A binder for this site on the DUF5611 domain-containing protein has to cover a chemically mixed surface. Helices and a short stretch of strand place small hydrophobic groups among long, mostly basic side chains, so nonpolar surface must be buried close to charges that are costly to take out of water.

Target sequence: MVREYPIKRGHYKHIEGDKLRKIIEDFFGHVEERNGKYYTSFGSLAKIEIYLKDKRTLVVSTTPKETYSKEEALETLRRYNRFLDVVTGYTAKERAEKLKKSVLKSEK

Starting minibinder, 72 residues: DEKKVQKIFVNILDPPAKFNSEEDFWEVVQNVAKTLKPIYKYLRKKGFKISPREFVRAFEKAVEIVKKKYFQ

Computed backbone of the complex, before any changes:
Amino acid sequence: MVREYPIKRGHYKHIEGDKLRKIIEDFFGHVEERNGKYYTSFGSLAKIEIYLKDKRTLVVSTTPKETYSKEEALETLRRYNRFLDVVTGYTAKERAEKLKKSVLKSEK
Amino acid sequence: DEKKVQKIFVNILDPPAKFNSEEDFWEVVQNVAKTLKPIYKYLRKKGFKISPREFVRAFEKAVEIVKKKYFQ
């Protein structure tokens, strides 16, 4: 599954250069970098691919494991969302607000 | 039929597993919010008479109900 996440205005300075790689390592462990994209795995996710589309857009693609426990899935989800908080500069509540607004914009 | 949609969201947001913190709750809310647009489109395709504002309001009310249950 591929998701694009908006990055808060002015937040790029906290993830530029090698900083994004270090954040990914802190949250998910071993990170491989190829062609400007980062690859890792954690918990219930067999593959996590991460890259910046631009200074305002984080792209994350995930592939689940074939089997995993409910506890594994919940821990993975929690860590994933904390990672998003740090990288994007938005809280989960703020990301939810943006998603609600996108439904309202589909009024045509 | 805003109330029916509200009840569906309450059931989705209130899983058997406990929330460890309010931040965990907002993470669940954010993950459900990712599906709002495709769910709304599906309901419209199936003939449900609900505006985008009524749909979002149903979700917001469901969020408040579950939030009060665990964090009041």

The binder meets the target with its second and third helices. Each mutant is made from, and compared with, the working design, meaning the best variant up to that point. All structures and outcomes are computational predictions, untested by experiment.

## Y40F

The binder substitution Y40F leaves predicted binding unchanged. Both rings rest against target V103 from helix 2, which suggests that the tyrosine hydroxyl contributes little. The working design keeps Y40.

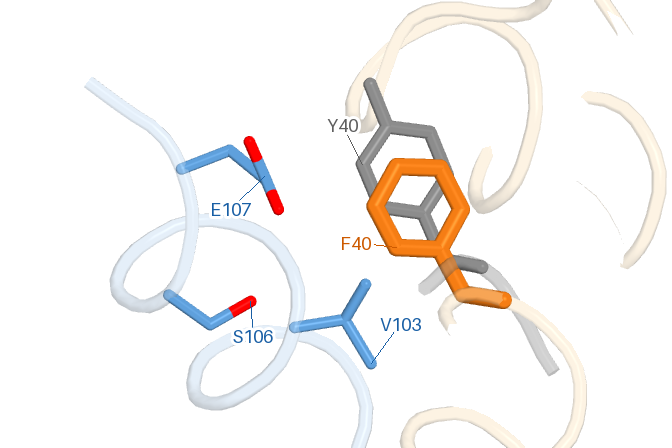
Y40F beside target V103, S106 and E107, with the old side chain in gray, the new one in orange and target residues in blue. Here and below, any dashes link polar atoms that lie close in one sampled model; a bond that most other predictions lack is treated as absent in the text.

## K37R

K37R has no appreciable effect on predicted binding and is set aside. The helix 2 lysine only grazes target S102, V103 and S106, whereas arginine lies against S102 and hydrogen bonds to its backbone. That bond may merely repay the cost of ordering a flexible side chain.

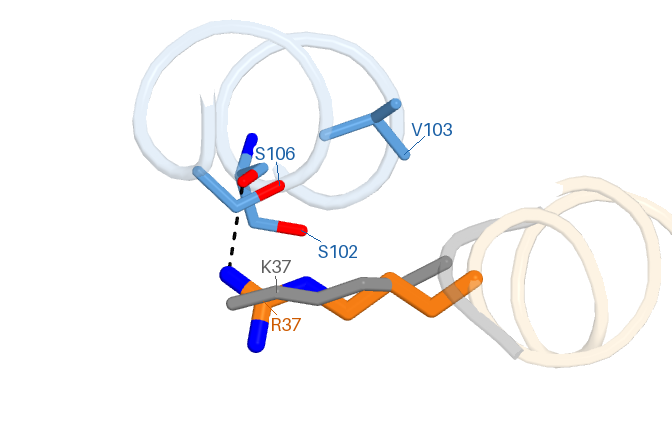
K37R with target S102, V103 and S106.

## P52K

P52K is predicted to stabilize the complex and enters the working design. The helix 3 proline contacts target L104 and E107, while lysine only skims V103 and L104, so direct contact does not explain the gain. Elsewhere, binder K37 settles against target S102 and V103, and binder E27 against target A92. Removing proline's backbone constraint may let the helices seat better.

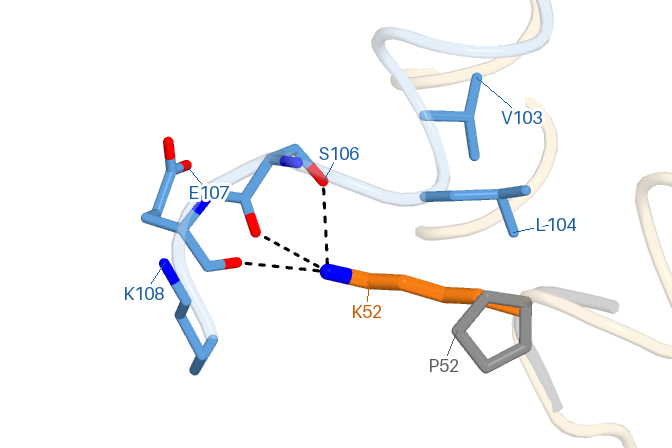
P52K near target V103, L104, S106, E107 and K108.

## R53Q

With R53Q, predicted binding is unchanged, and arginine stays. Either side chain on helix 3 scarcely reaches target L104, so the charge at this peripheral position seems to matter little.

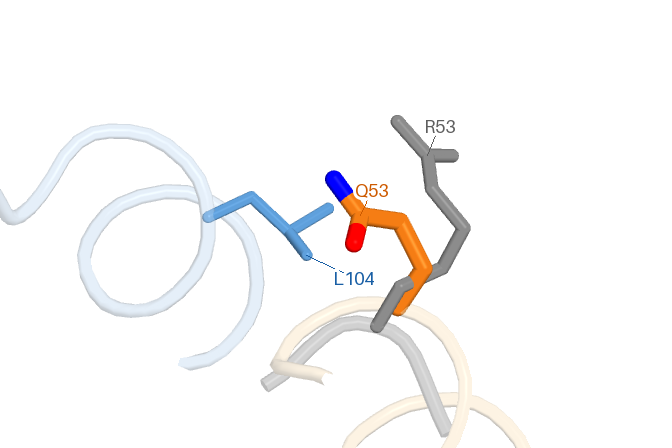
R53Q next to target L104.

## E27F

Predicted binding is improved by E27F, which is carried forward. The helix 2 glutamate touches target N81 and A92 but sits near the negative charge of D85. Phenylalanine keeps both contacts and adds target L77, R78 and R82. Relief of repulsion and broader nonpolar packing probably both help, even though binder Q30 loses hydrogen bonds to target N81 and R95.

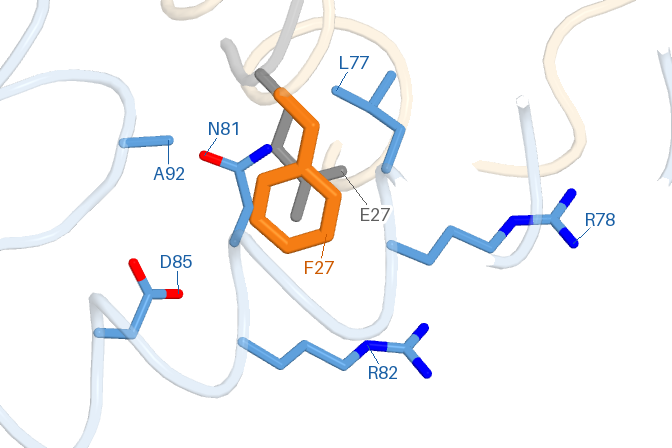
E27F among target L77, R78, N81, R82, D85 and A92.

## W26E

W26E is neutral for predicted binding and is not adopted. The helix 2 tryptophan lies against target K93, whereas glutamate makes only marginal contact with A92 and K93. Despite its size, the indole appears to supply little that the interface needs.

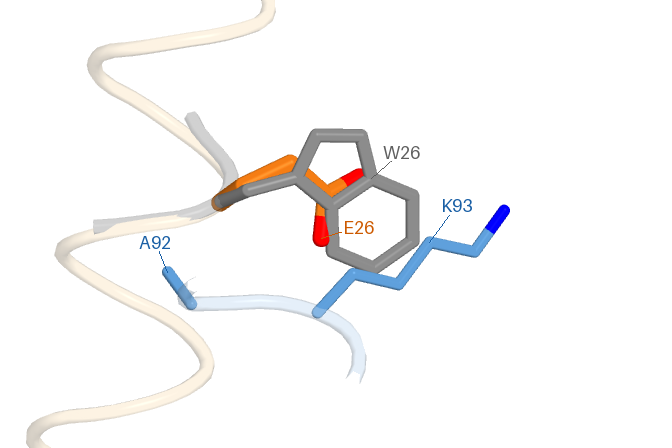
W26E beside target A92 and K93.

## K34A

K34A is predicted to destabilize the complex, so the working design retains lysine. Although close to the positive charge of target R3, this helix 2 residue contacts R3 and L99, makes a backbone hydrogen bond with R3 and hydrogen bonds to Y5. Alanine touches R3 and Y5 but loses both bonds and the L99 contact. Here those losses apparently outweigh the relief of repulsion.

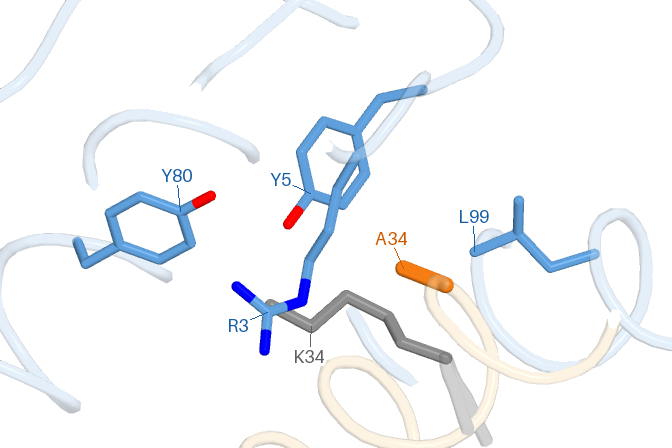
K34A with target R3, Y5, Y80 and L99.

## N20R + K34R

Together, N20R + K34R leave predicted binding about the same, and neither is kept. Binder loop residue 20 goes from grazing target R78 to lying against it, at the price of pairing like charges. Binder R34 contacts target R3, Y5 and L99 without lysine's hydrogen bonds, and still faces the charge of R3. The substitutions could each be neutral or could cancel.

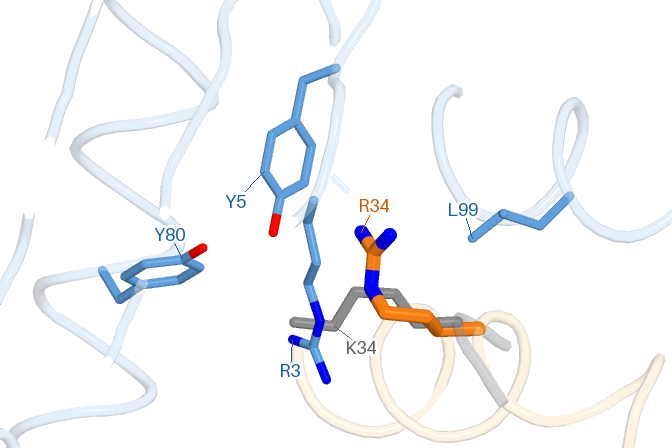
K34R with target R3, Y5, Y80 and L99.

## K34A + T35D

The pair K34A + T35D is predicted to stabilize the complex, and both pass into the working design. Alanine again touches target R3 and Y5, while its helix 2 neighbor, which as threonine hardly reaches R3, now forms a salt bridge with it. Since K34A alone is unfavorable in the same background, the gain points to aspartate. Removing the adjacent lysine may help it pair with R3, but T35D is not tested alone.

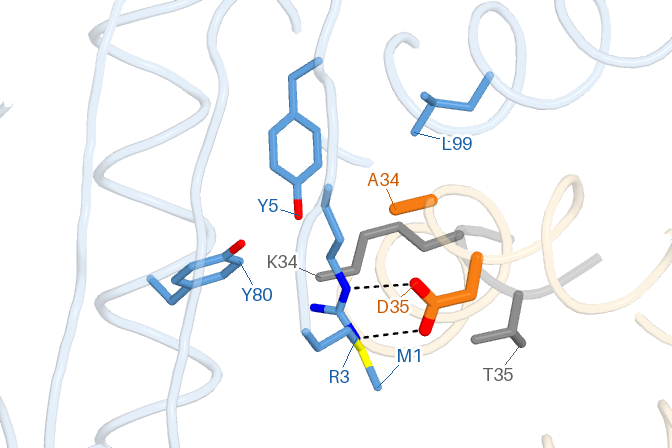
K34A + T35D near target M1, R3, Y5, Y80 and L99.

## V56Y

Predicted binding is sharply reduced by V56Y, and valine is retained. Both residues contact target K100, V103 and L104 from helix 3, but with tyrosine the contacts shift as far away as binder E23 and F27. The ring is probably too large for a space that valine already fills, forcing the binder to sit differently.

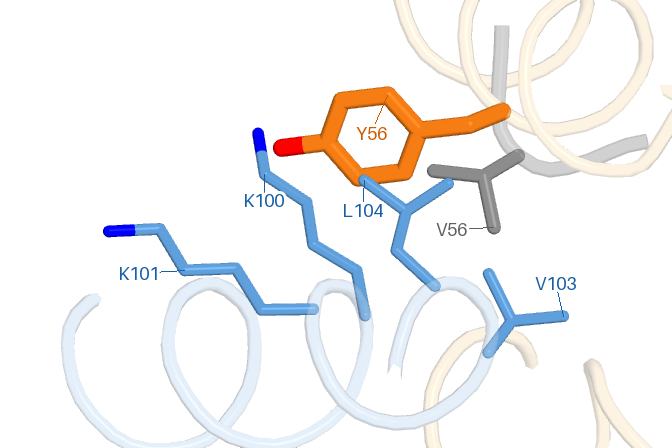
V56Y against target K100, K101, V103 and L104.

## A34D

A34D makes no clear difference to predicted binding, so alanine remains. Aspartate preserves the contacts with target R3 and Y5, adding a salt bridge to the first and a hydrogen bond to the second. However, binder Q30 and N31 lose their hydrogen bonds to target N81, and a second carboxylate may offer little when binder D35 already pairs with R3.

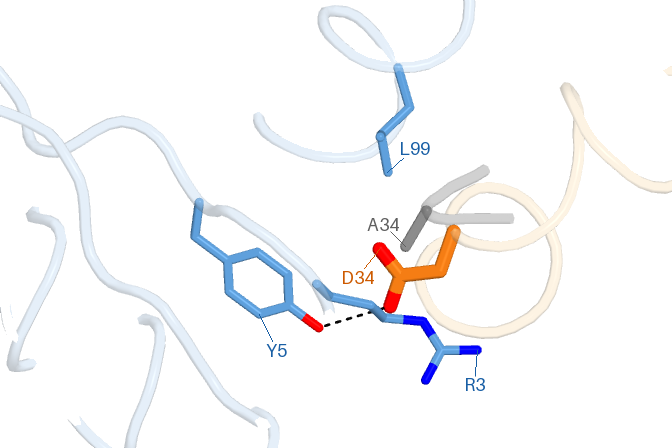
A34D beside target R3, Y5 and L99.

## D35G

D35G reduces predicted binding and is discarded. Glycine gives up the salt bridge with target R3, and binder N31 loses its hydrogen bond to target N81. This supports a role for the charge pair, although glycine's low helix propensity may also contribute.

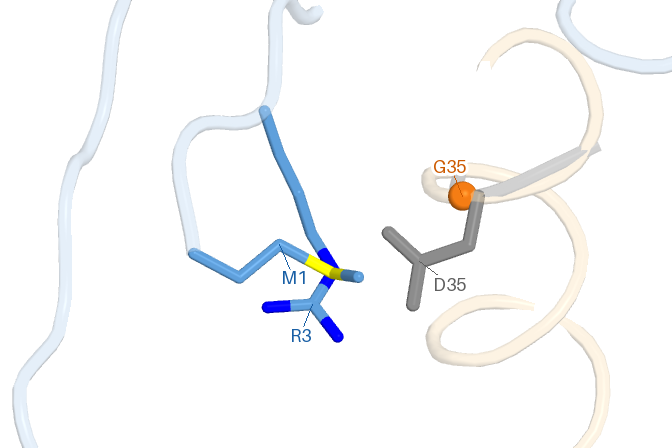
D35G with target M1 and R3.

## F55M

Predicted binding is unchanged by F55M, and phenylalanine stays. Both side chains on helix 3 only brush target V103, consistent with a position that has little direct part in recognition.

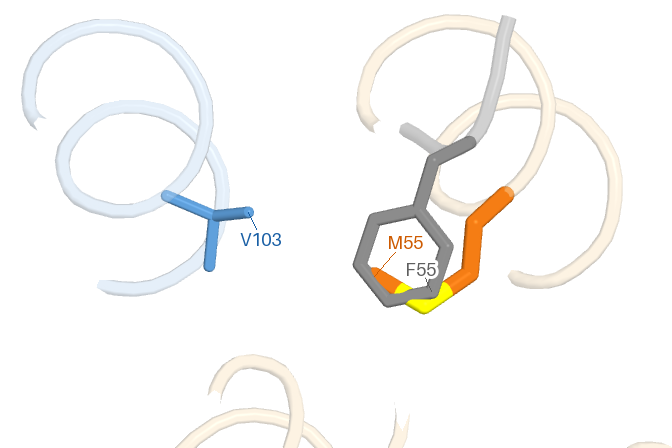
F55M near target V103.

## F27H + L36W

F27H + L36W is predicted to destabilize the complex severely and is rejected. Histidine retains target N81 but loses L77, R78, R82 and A92. Further along helix 2, tryptophan keeps leucine's contact with target V103 but not K100, and binder K37 comes away from S102 and V103. The more polar ring at 27, the added bulk at 36, or both could be responsible.

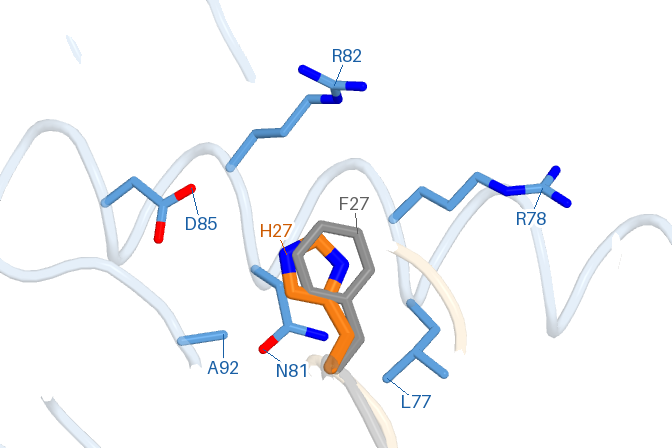
F27H among target L77, R78, N81, R82, D85 and A92.

## E23W

With E23W, predicted binding is greatly reduced, so glutamate is kept. This helix 2 position trades a salt bridge with target R82 for contact with R78, N81 and R82, while binder F27 loses touch with target R78 and A92. The indole may crowd a surface that F27 already uses, though the contacts alone do not account for so large a loss.

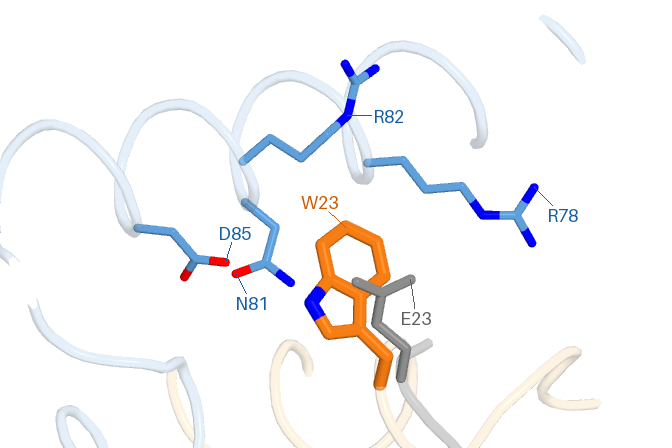
E23W with target R78, N81, R82 and D85.

## Q30S

Q30S improves predicted binding and joins the working design. The helix 2 glutamine contacts target Y5, A92 and R95 and hydrogen bonds to N81, whereas serine touches A92 and hydrogen bonds to R95. A shorter side chain may let the helix approach more closely. In keeping with this, binder D35 now reaches target M1, and binder K37 hydrogen bonds to target S102.

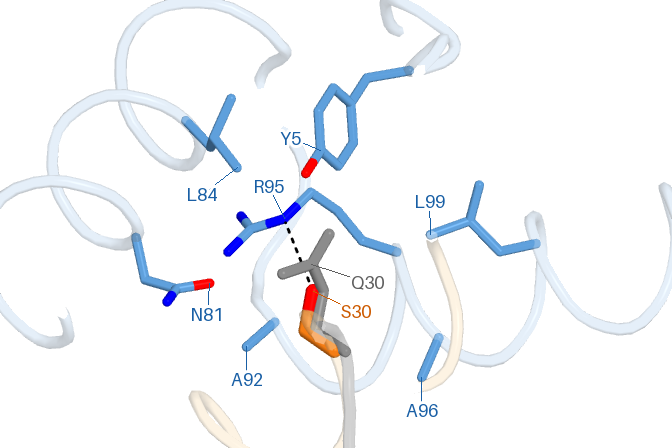
Q30S amid target Y5, N81, A92, R95 and A96.

## N20M

N20M is predicted to stabilize the complex and is adopted. The loop asparagine lies at the fringe of target L74 and R78, while methionine rests on L74, plausibly extending the hydrophobic interface. Binder D24 gains contact with target L77 and R78, and binder F27 exchanges target R78 and A92 for Y80. The salt bridge from binder E23 to target R82 disappears, so it seems dispensable in this arrangement.

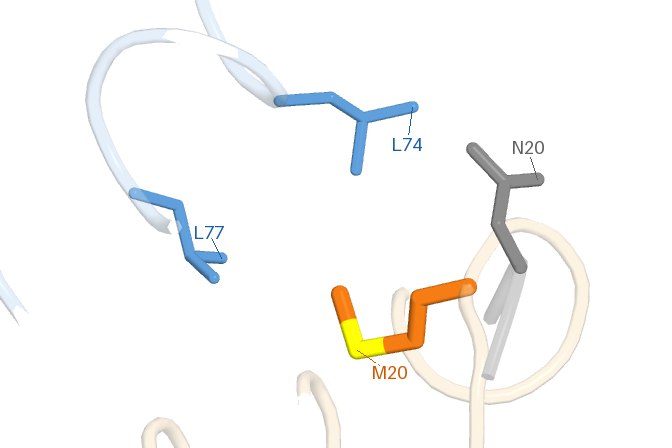
N20M near target L74 and L77, with the old binder superimposed on the new pose.

## L36K

L36K causes a large reduction in predicted binding, and leucine stays. Lysine maintains the contacts with target K100 and V103 and even hydrogen bonds to the backbone of L99 and K100. Yet along helix 2, binder S30, N31 and A33 lose interactions with target A92, R3 and A96, respectively. A longer, charged side chain probably suits this nonpolar contact poorly and unseats the helix.

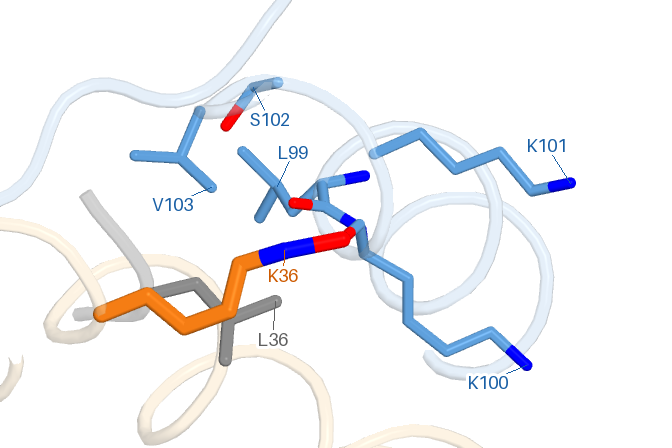
L36K beside target L99, K100, S102 and V103.

## W26E in the M20 background

Made in the current working design, W26E again leaves predicted binding unchanged and is not retained. This time glutamate lies against target K93, as tryptophan does, without forming a salt bridge. The same outcome in two backgrounds suggests a tolerant position.

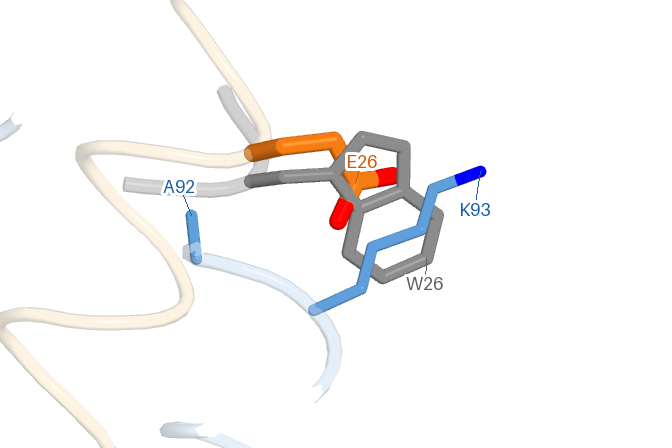
W26E with target A92 and K93.

## The resulting design and the preferences of the site

The best design carries N20M + E27F + Q30S + K34A + T35D + P52K. Its predicted binding is greatly improved over the start, and its interface is modelled with confidence.

Final sequence: DEKKVQKIFVNILDPPAKFMSEEDFWFVVSNVAADLKPIYKYLRKKGFKISKREFVRAFEKAVEIVKKKYFQ

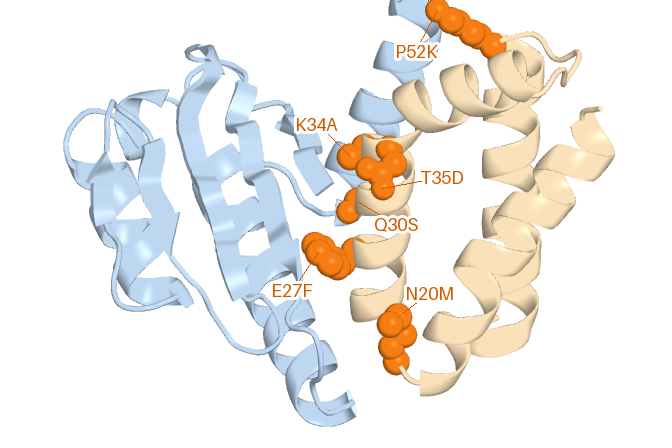
The whole final complex, with the target in pale blue, the binder in pale orange and side chains that differ from the start as orange spheres.

The predictions favor an interface carried mainly by binder helix 2, with nonpolar contacts toward both ends. At one end, phenylalanine at 27 covers target L77, Y80 and N81, and methionine at loop position 20 reaches L74. At the other, modest aliphatic residues, binder L36 and V56 from helix 3, meet target V103 and K100. Between them, the models favor a small serine at 30 against target A92 and A96, and aspartate at 35 paired with target R3. Alanine at 34 is favored only alongside that aspartate, and lysine is preferred to proline at 52.

The predictions argue against large aromatic residues at binder positions 23 and 56, lysine at 36, glycine at 35 and the combination F27H + L36W. Positions 26, 37, 40, 53 and 55 are indifferent to the substitutions tried. An extra hydrogen bond or a larger side chain does not by itself improve predicted binding at this site, which appears to reward residues that suit their local surface while leaving the rest of the binder well seated.